# Fitting a minibinder to the loops of flavodoxin

The surface this binder covers on its target, a bacterial flavodoxin, consists mostly of loops, where aromatic rings lie among acidic and polar side chains, with an acidic stretch of helix alongside. The 87-residue minibinder meets it with helices 1 and 2. All structures and binding effects here are computed rather than measured.

Target sequence: MKTIIIYGTTTGNTEDVAKLIGQEIEDSEVVDVSSFEFDTITDYDLILLGSATFGFGELQDEWEEKADALDLYDISKKRVGIFGTGDQVSYPDSFAGSLSHLYNKVVESEAKIVGKTSTEGYDFEESESVVDGKFVGLVIDEDNQAQLTNKRVSDWVKQIKEEIA

Starting binder sequence: GETEEERRRREIGLRAVAKGRIAAESYLRRAKSLEDVEERADKYLSNIDIYEERVEREGMGEEAAREVERLRELVEERKRELWERLR

The predicted pose of the binder on its target:
């Protein structure tokens, strides 16, 4: 199953997460969104989209510039997972909100979303990235819960593999 | 003077505002119309009001409060600059 992992990062945290995910998926490529050739996106079976979150739930800069490219290619028959980073202590009212922006794009594309995760183990007030009681993807907090990152990534990849089996 | 807990709260506040400044610069700069500038700025200023209240309520200190004020001023200034550029 050919996988593309497309990340947008400002401080490097989301790049690190993307690389960890890629290490657990054998047929995968990890690419910065600023460098990704979107006209190749239909060559992949599994598409993983990741963004950093800053401020009040904003999408990362390069993703904001490139996200409309997702509208140009038919990914309706693909499986899409969403991941991202946030800071639940600094921004408890909009924790990891960037994932919601990617989620909305994927919903509009009619692709099948995989890898929605529980909010258990986080301590925040509100998040735009919670839909029907679950995060729309994988949420990583390197600022406050870095010790959990490896396990969260590993469990997520395992979950996605089970969901697409 | 400063207790360890007071220092921790101050550091949380300063970290949040520093991240907010980076986000505000990018968020406002990508506005594509005069209406979009107004909407983005209004949303961001409203969120700054909420965070300003949190800084006081949680005792994050005067430095964090001053940085929130500087962030508000930055947003207003960027709004004016973008308005002029997009007219």
């Amino acid at each position: 199953m050919k996988t593309i992992i497309i990340y947008g990062t400002t401080t490097g945290n989301t790049e690190d997460v993307a690389k960890l995910i890629g290490q657990e998926i054998e047929d995968s490529e990890v690419v910065d969104v600023s460098s990704f050739e979107f006209d190749t996106i239909t060559d992949y079976d599994l598409i993983l989209l990741g963004s950093a979150t800053f401020g009040f739930g904003e999408l990362q800069d390069e993703w904001e510039e490139k996200a409309d490219a997702l509208d140009l290619y038919d990914i309706s028959k693909k499986r899409v997972g969403i991941f991202g980073t946030g800071d639940q202590v600094s921004y408890p009212d909009s924790f990891a909100g960037s994932l919601s922006h990617l989620y909305n794009k994927v919903v509009e594309s009619e692709a099948k979303i995989v890898g929605k995760t529980s909010t258990e183990g986080y301590d925040f007030e509100e998040s735009e990235s919670v839909v029907d009681g679950k995060f729309v993807g994988l949420v990583i907090d390197e600022d406050n819960q870095a010790q959990l990152t490896n396990k969260r990534v590993s469990d997520w990849v395992k979950q996605i593999k089970e969901e697409i089996a | 003077g400063e207790t360890e807990e007071e220092r921790r709260r101050r550091e949380i506040g300063l970290r949040a505002v520093a991240k907010g400044r980076i986000a505000a610069e990018s968020y406002l700069r990508r506005a594509k119309s005069l209406e979009d500038v107004e909407e983005r700025a209004d949303k961001y200023l409203s969120n700054i009001d909420i965070y300003e209240e949190r800084v006081e309520r949680e005792g994050m200190g005067e430095e964090a409060a001053r940085e929130v004020e500087r962030l508000r001023e930055l947003v207003e200034e960027r709004k004016r600059e973008l308005w002029e550029r997009l007219r």

Each variant is compared with the working design, the best one so far. Flavodoxin residues are always marked "target"; all others belong to the binder.

## 1. Positions 19 and 20

What happens with K to A at position 19 and G to M at position 20, both in helix 1?

Result: The variant is predicted to bind more weakly and is dropped. K19 forms salt bridges with target D87 and D143 and lies against target Y91, to which the G20 backbone hydrogen-bonds. The variant cannot be placed reliably, but alanine has no charge to offer, and methionine may crowd the ring.

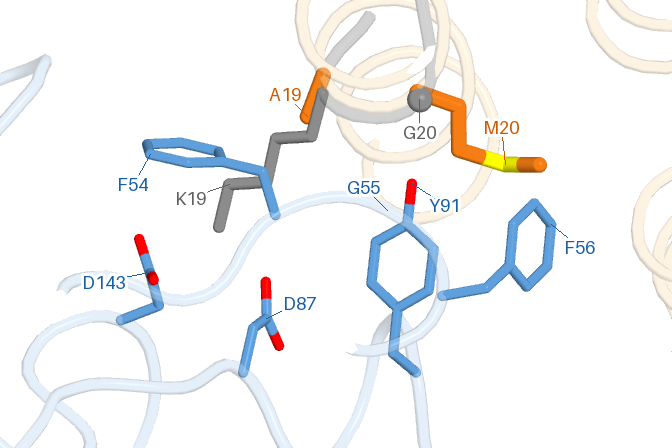
K to A at position 19 and G to M at position 20, overlaid on the earlier pose near target D87, Y91 and D143, with old side chains gray, new ones orange and target residues blue. In every panel, a dashed line is a polar contact in that particular model; some don't hold up in repeat predictions, and the text doesn't count them.

## 2. Positions 26 and 54

How does the binder respond to S to W at position 26, in helix 1, and R to F at position 54, in helix 2?

Result: The predicted effect is negative, so the starting design stays. S26 hydrogen-bonds to target D61, while R54 bonds to the backbone of target V89 and S90 and rests on target P92. No dependable pose emerges; these bulky rings probably cannot reproduce the polar contacts.

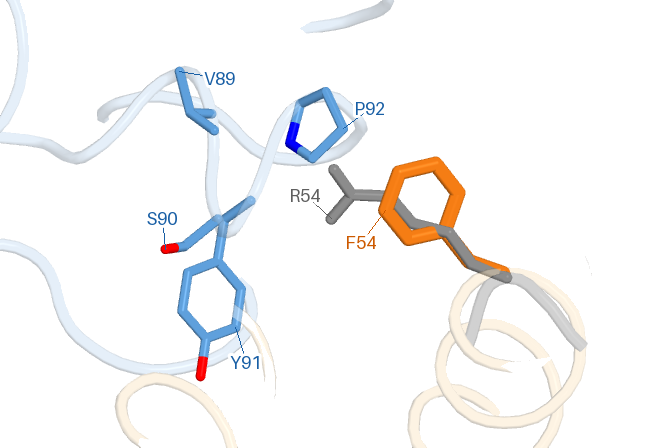
R to F at position 54, overlaid on the earlier pose near target V89, S90 and P92.

## 3. Positions 15 and 30

What follows from R to K at both positions 15 and 30 of helix 1?

Result: The pair is predicted to be deleterious and is set aside. R15 forms a salt bridge with target D87 and hydrogen-bonds to target S90 and N144; R30 bonds to the backbone of target D61. The new contacts are uncertain. Lysine preserves charge, so arginine's reach and multiple hydrogen-bond donors may matter at one or both sites.

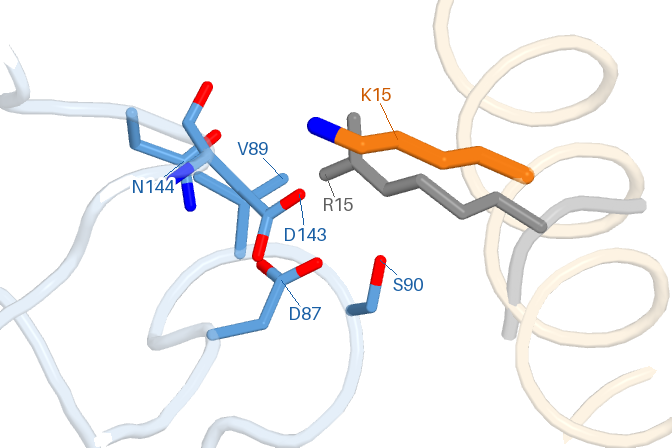
R to K at position 15, with target D87, S90 and N144.

## 4. Positions 30 and 51

What about R to Y at position 30 and, in helix 2, Y to T at position 51?

Result: The change is predicted to be roughly neutral and is not adopted. Y30 exchanges the bond to the target D61 backbone for one to target E62. T51 only grazes target Y91, whereas Y51 rests on target F56. New packing of I22 against target T11 and F54 may offset the losses, which include the bridge from R40 to target E64.

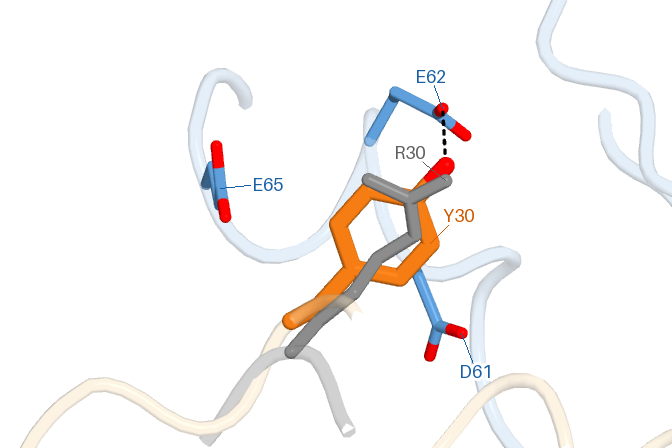
R to Y at position 30 near target D61 and E62, with the old binder overlaid on the new pose.

## 5. Positions 16 and 40

What do A to K at position 16, in helix 1, and R to G at position 40, in helix 2, do?

Result: This variant is predicted to bind more weakly and is discarded. A16 nestles against target S90, its backbone bonded to target Y91, and R40 pairs with target E64. Without a trustworthy pose, the reasons are tentative: lysine may not fit, and glycine removes a charge and may loosen the helix.

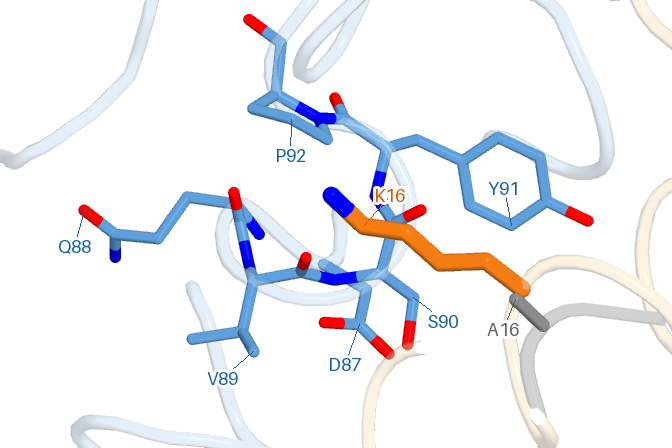
A to K at position 16, overlaid on the earlier pose near target S90 and Y91.

## 6. Positions 27 and 51

What happens with Y to R at position 27, in helix 1, and Y to I at position 51?

Result: The variant is predicted to bind far more tightly and becomes the working design. Y27 simply leans on target E58, whereas R27 forms salt bridges with target E58, D61 and E64 and hydrogen-bonds to the backbone of target L59. I51 maintains the packing against target F56. Elsewhere, R30 gains a bridge to target E62 and Y44 a hydrogen bond to target E58, while R40 loses its bridge. Placing a positive charge among these acids is a likely explanation, though neither substitution is tested alone.

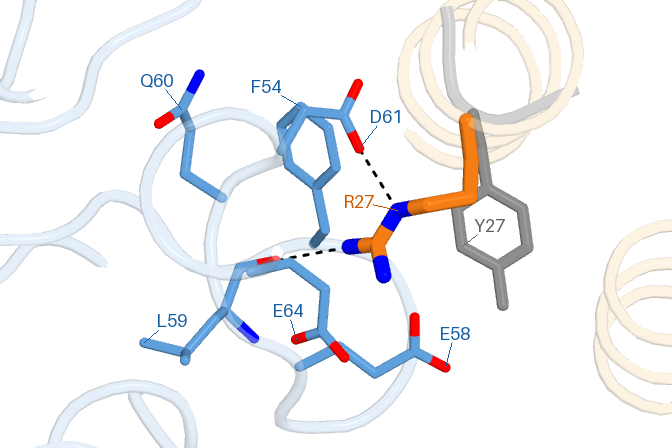
Y to R at position 27 near target E58, L59, D61 and E64, with the old binder overlaid on the new pose.

## 7. Positions 12 and 15

How do I to K at position 12 and R to L at position 15, both in helix 1, fare?

Result: The predicted effect is strongly negative, and neither is kept. The pose is unresolved, but the chemistry suggests two mismatches. Lysine brings charge where I12 touches nonpolar target V89, and leucine cannot make the bonds of R15 to target D87, S90 and N144.

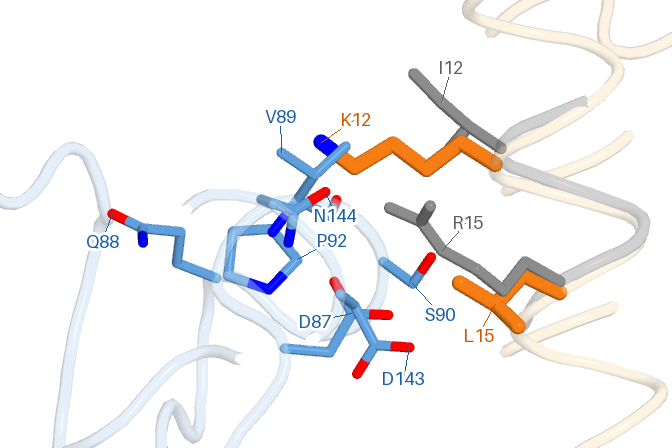
I to K at position 12 and R to L at position 15, overlaid on the earlier pose near target D87, V89 and N144.

## 8. Positions 26 and 44

What comes of S to G at position 26 and, in helix 2, Y to A at position 44?

Result: The pair is predicted to be deleterious, so the working design stands. G26 loses serine's hydrogen bond to target D61, and A44 loses tyrosine's to target E58. R27 and K43 each give up a salt bridge too. New bonds from R29 and N47 to the same acids apparently do not compensate.

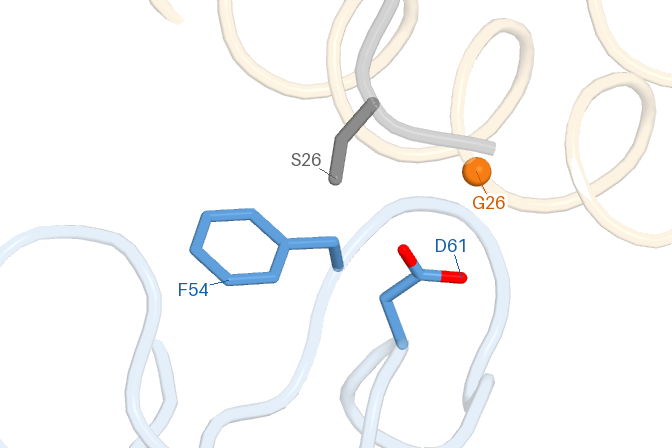
S to G at position 26, with target F54 and D61.

## 9. Positions 23 and 26

What is the effect of A to V at position 23 and S to A at position 26, in helix 1?

Result: The variant is predicted to bind more weakly and is dropped. Both positions still touch target F54, and V23 also reaches target G55, but A26 cannot hydrogen-bond to target D61. The missing hydroxyl may be the cost, or valine's branched shape may suit the helix poorly.

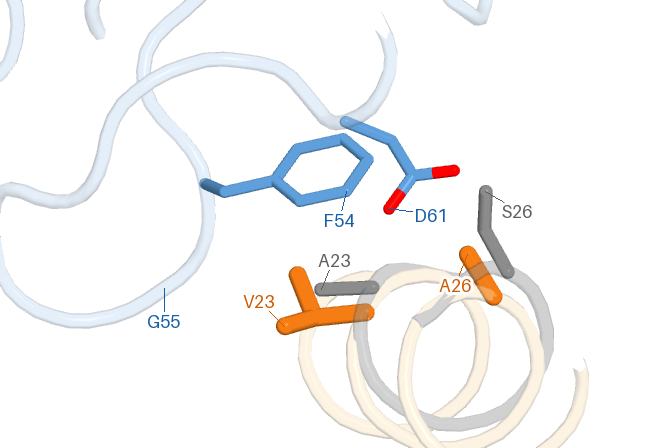
A to V at position 23 and S to A at position 26, with target F54, G55 and D61.

## 10. Positions 26 and 47

What about S to K at position 26 and, in helix 2, N to K at position 47?

Result: These substitutions are predicted to be strongly deleterious and are not retained. S26 sits against target F54 and bonds to target D61, while N47 contacts target F56. The variant has no reliable placement. Even on an acidic target, long charged side chains may fit badly beside aromatic rings.

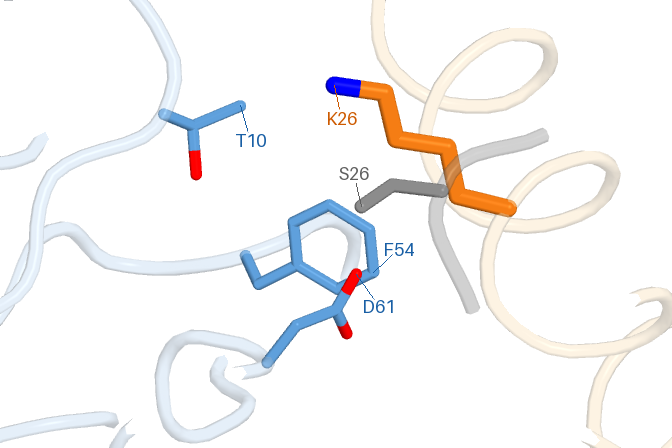
S to K at position 26, with target T10, F54 and D61.

## 11. Positions 19 and 23

What follows from K to V at position 19 and A to Q at position 23?

Result: This binder is predicted to bind far more weakly and is set aside. V19 still touches target Y91 but loses the bridges to target D87 and D143, and the G20 backbone bond disappears. Q23 stays against target F54 and adds a hydrogen bond to the target G55 backbone, seemingly too little in return.

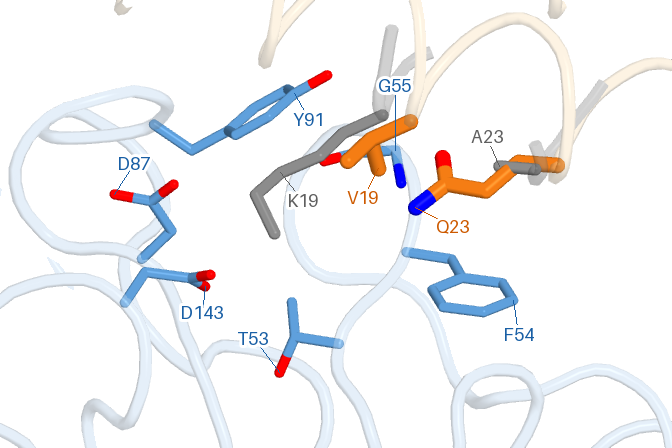
K to V at position 19 and A to Q at position 23, with target G55, D87, Y91 and D143.

## 12. Positions 19 and 50

How do K to R at position 19 and, in helix 2, I to T at position 50 fare?

Result: The predicted effect is strongly negative, leaving the working design unchanged. R19 keeps the bridges to target D87 and D143, and T50, like I50, touches target F56, so the contacts do not explain the outcome. Polar threonine may cover the ring less well, or arginine may fit less comfortably.

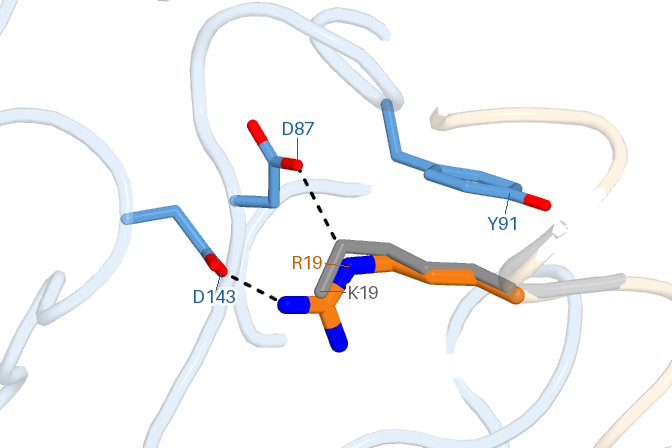
K to R at position 19, with target D87, Y91 and D143.

## 13. Positions 15 and 43

What do R to F at position 15 and, in helix 2, K to L at position 43 do?

Result: The variant is predicted to bind much more weakly and is discarded. R15 pairs with target D87 and K43 with target E58. Although the new pose is uncertain, neither nonpolar replacement can form a salt bridge, which plausibly accounts for the decline.

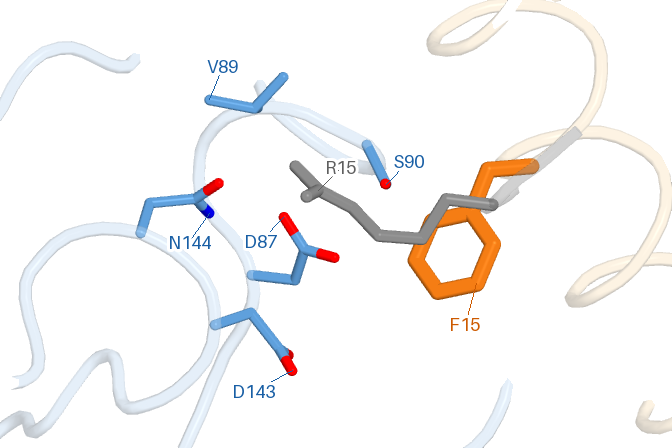
R to F at position 15, with target D87, S90 and N144.

## 14. Positions 23 and 47

What comes of A to S at position 23 and N to Q at position 47?

Result: The pair is predicted to be beneficial and joins the working design. S23 keeps the contact with target F54 and adds a hydrogen bond to the target G55 backbone. Q47, one carbon longer than asparagine, stays on target F56 and now hydrogen-bonds to target E58. Adding bonds while preserving packing probably helps, though each substitution's share is unknown.

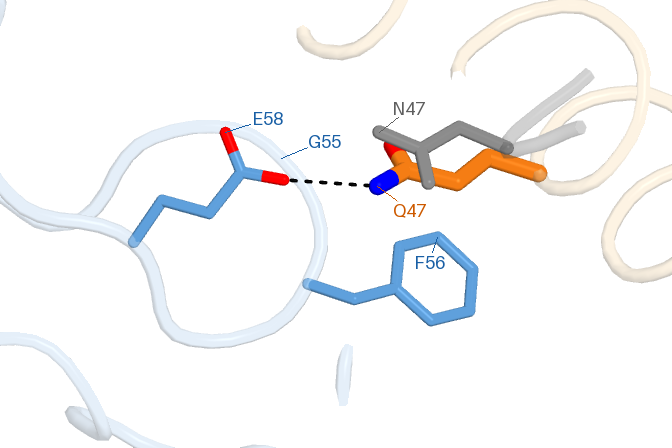
N to Q at position 47, with target G55, F56 and E58.

## 15. Positions 27 and 76

What happens with R to Y at position 27 and, in helix 3, E to Y at position 76?

Result: The predicted effect is strongly negative, and neither is carried forward. Y27 merely rests on target E58, losing arginine's bonds to target E58, L59 and D61. R30 also loses its bridge to target E62, and Y44 its bond to target E58. Position 76 makes no lasting target contact in either form, so position 27 is the likelier cause, consistent with variant 6.

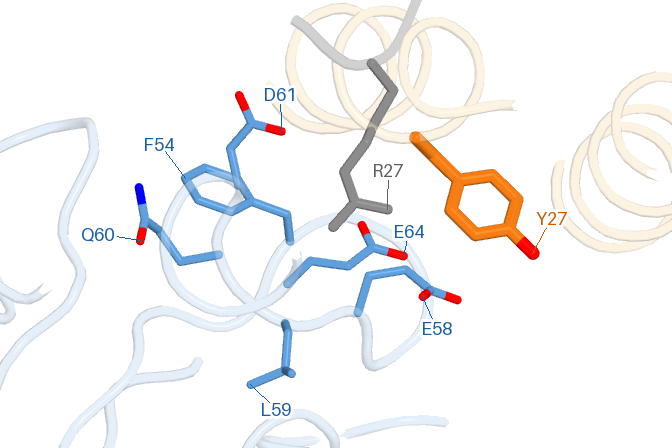
R to Y at position 27, with target E58, L59 and D61.

## What this target wants from a binder

The best design is variant 14, predicted to bind far more tightly than the start. It carries A to S at position 23, Y to R at position 27, N to Q at position 47 and Y to I at position 51.

Final binder sequence: GETEEERRRREIGLRAVAKGRISAESRLRRAKSLEDVEERADKYLSQIDIIEERVEREGMGEEAAREVERLRELVEERKRELWERLR

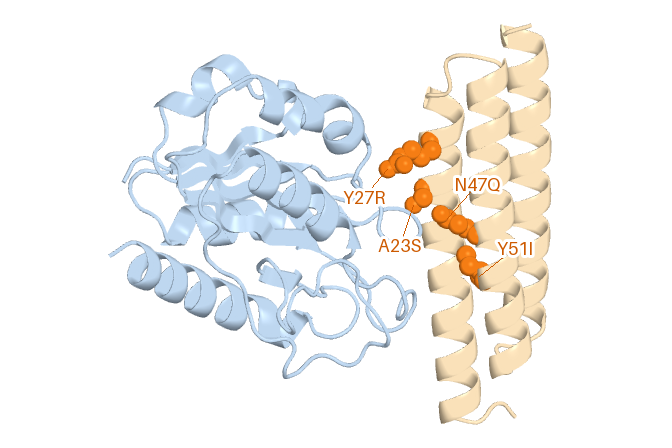
The final complex, with the target pale blue, the binder pale orange and side chains that differ from the start as orange spheres.

The predictions favor positive side chains at two acidic patches: R15 and K19 at the one formed by target D87 and D143, and R27, R30 and K43 along target E58 to E65. Between them, small polar S23 and S26 fit against target F54 while making hydrogen bonds. Nonpolar I50 and I51 cover target F56 alongside Q47, which joins Y44 in bonding to target E58. I12, small A16 and G20, and the hydrogen-bond donor R54 hold the loop from target V89 to P92.

Because the substitutions come in pairs, lessons about single positions remain inferences. The predictions argue against replacing R15, K19, S26 or R27, even with a like charge at 15 or 19, and against adding bulk at 16 or 20 or lysine beside the target's nonpolar side chains.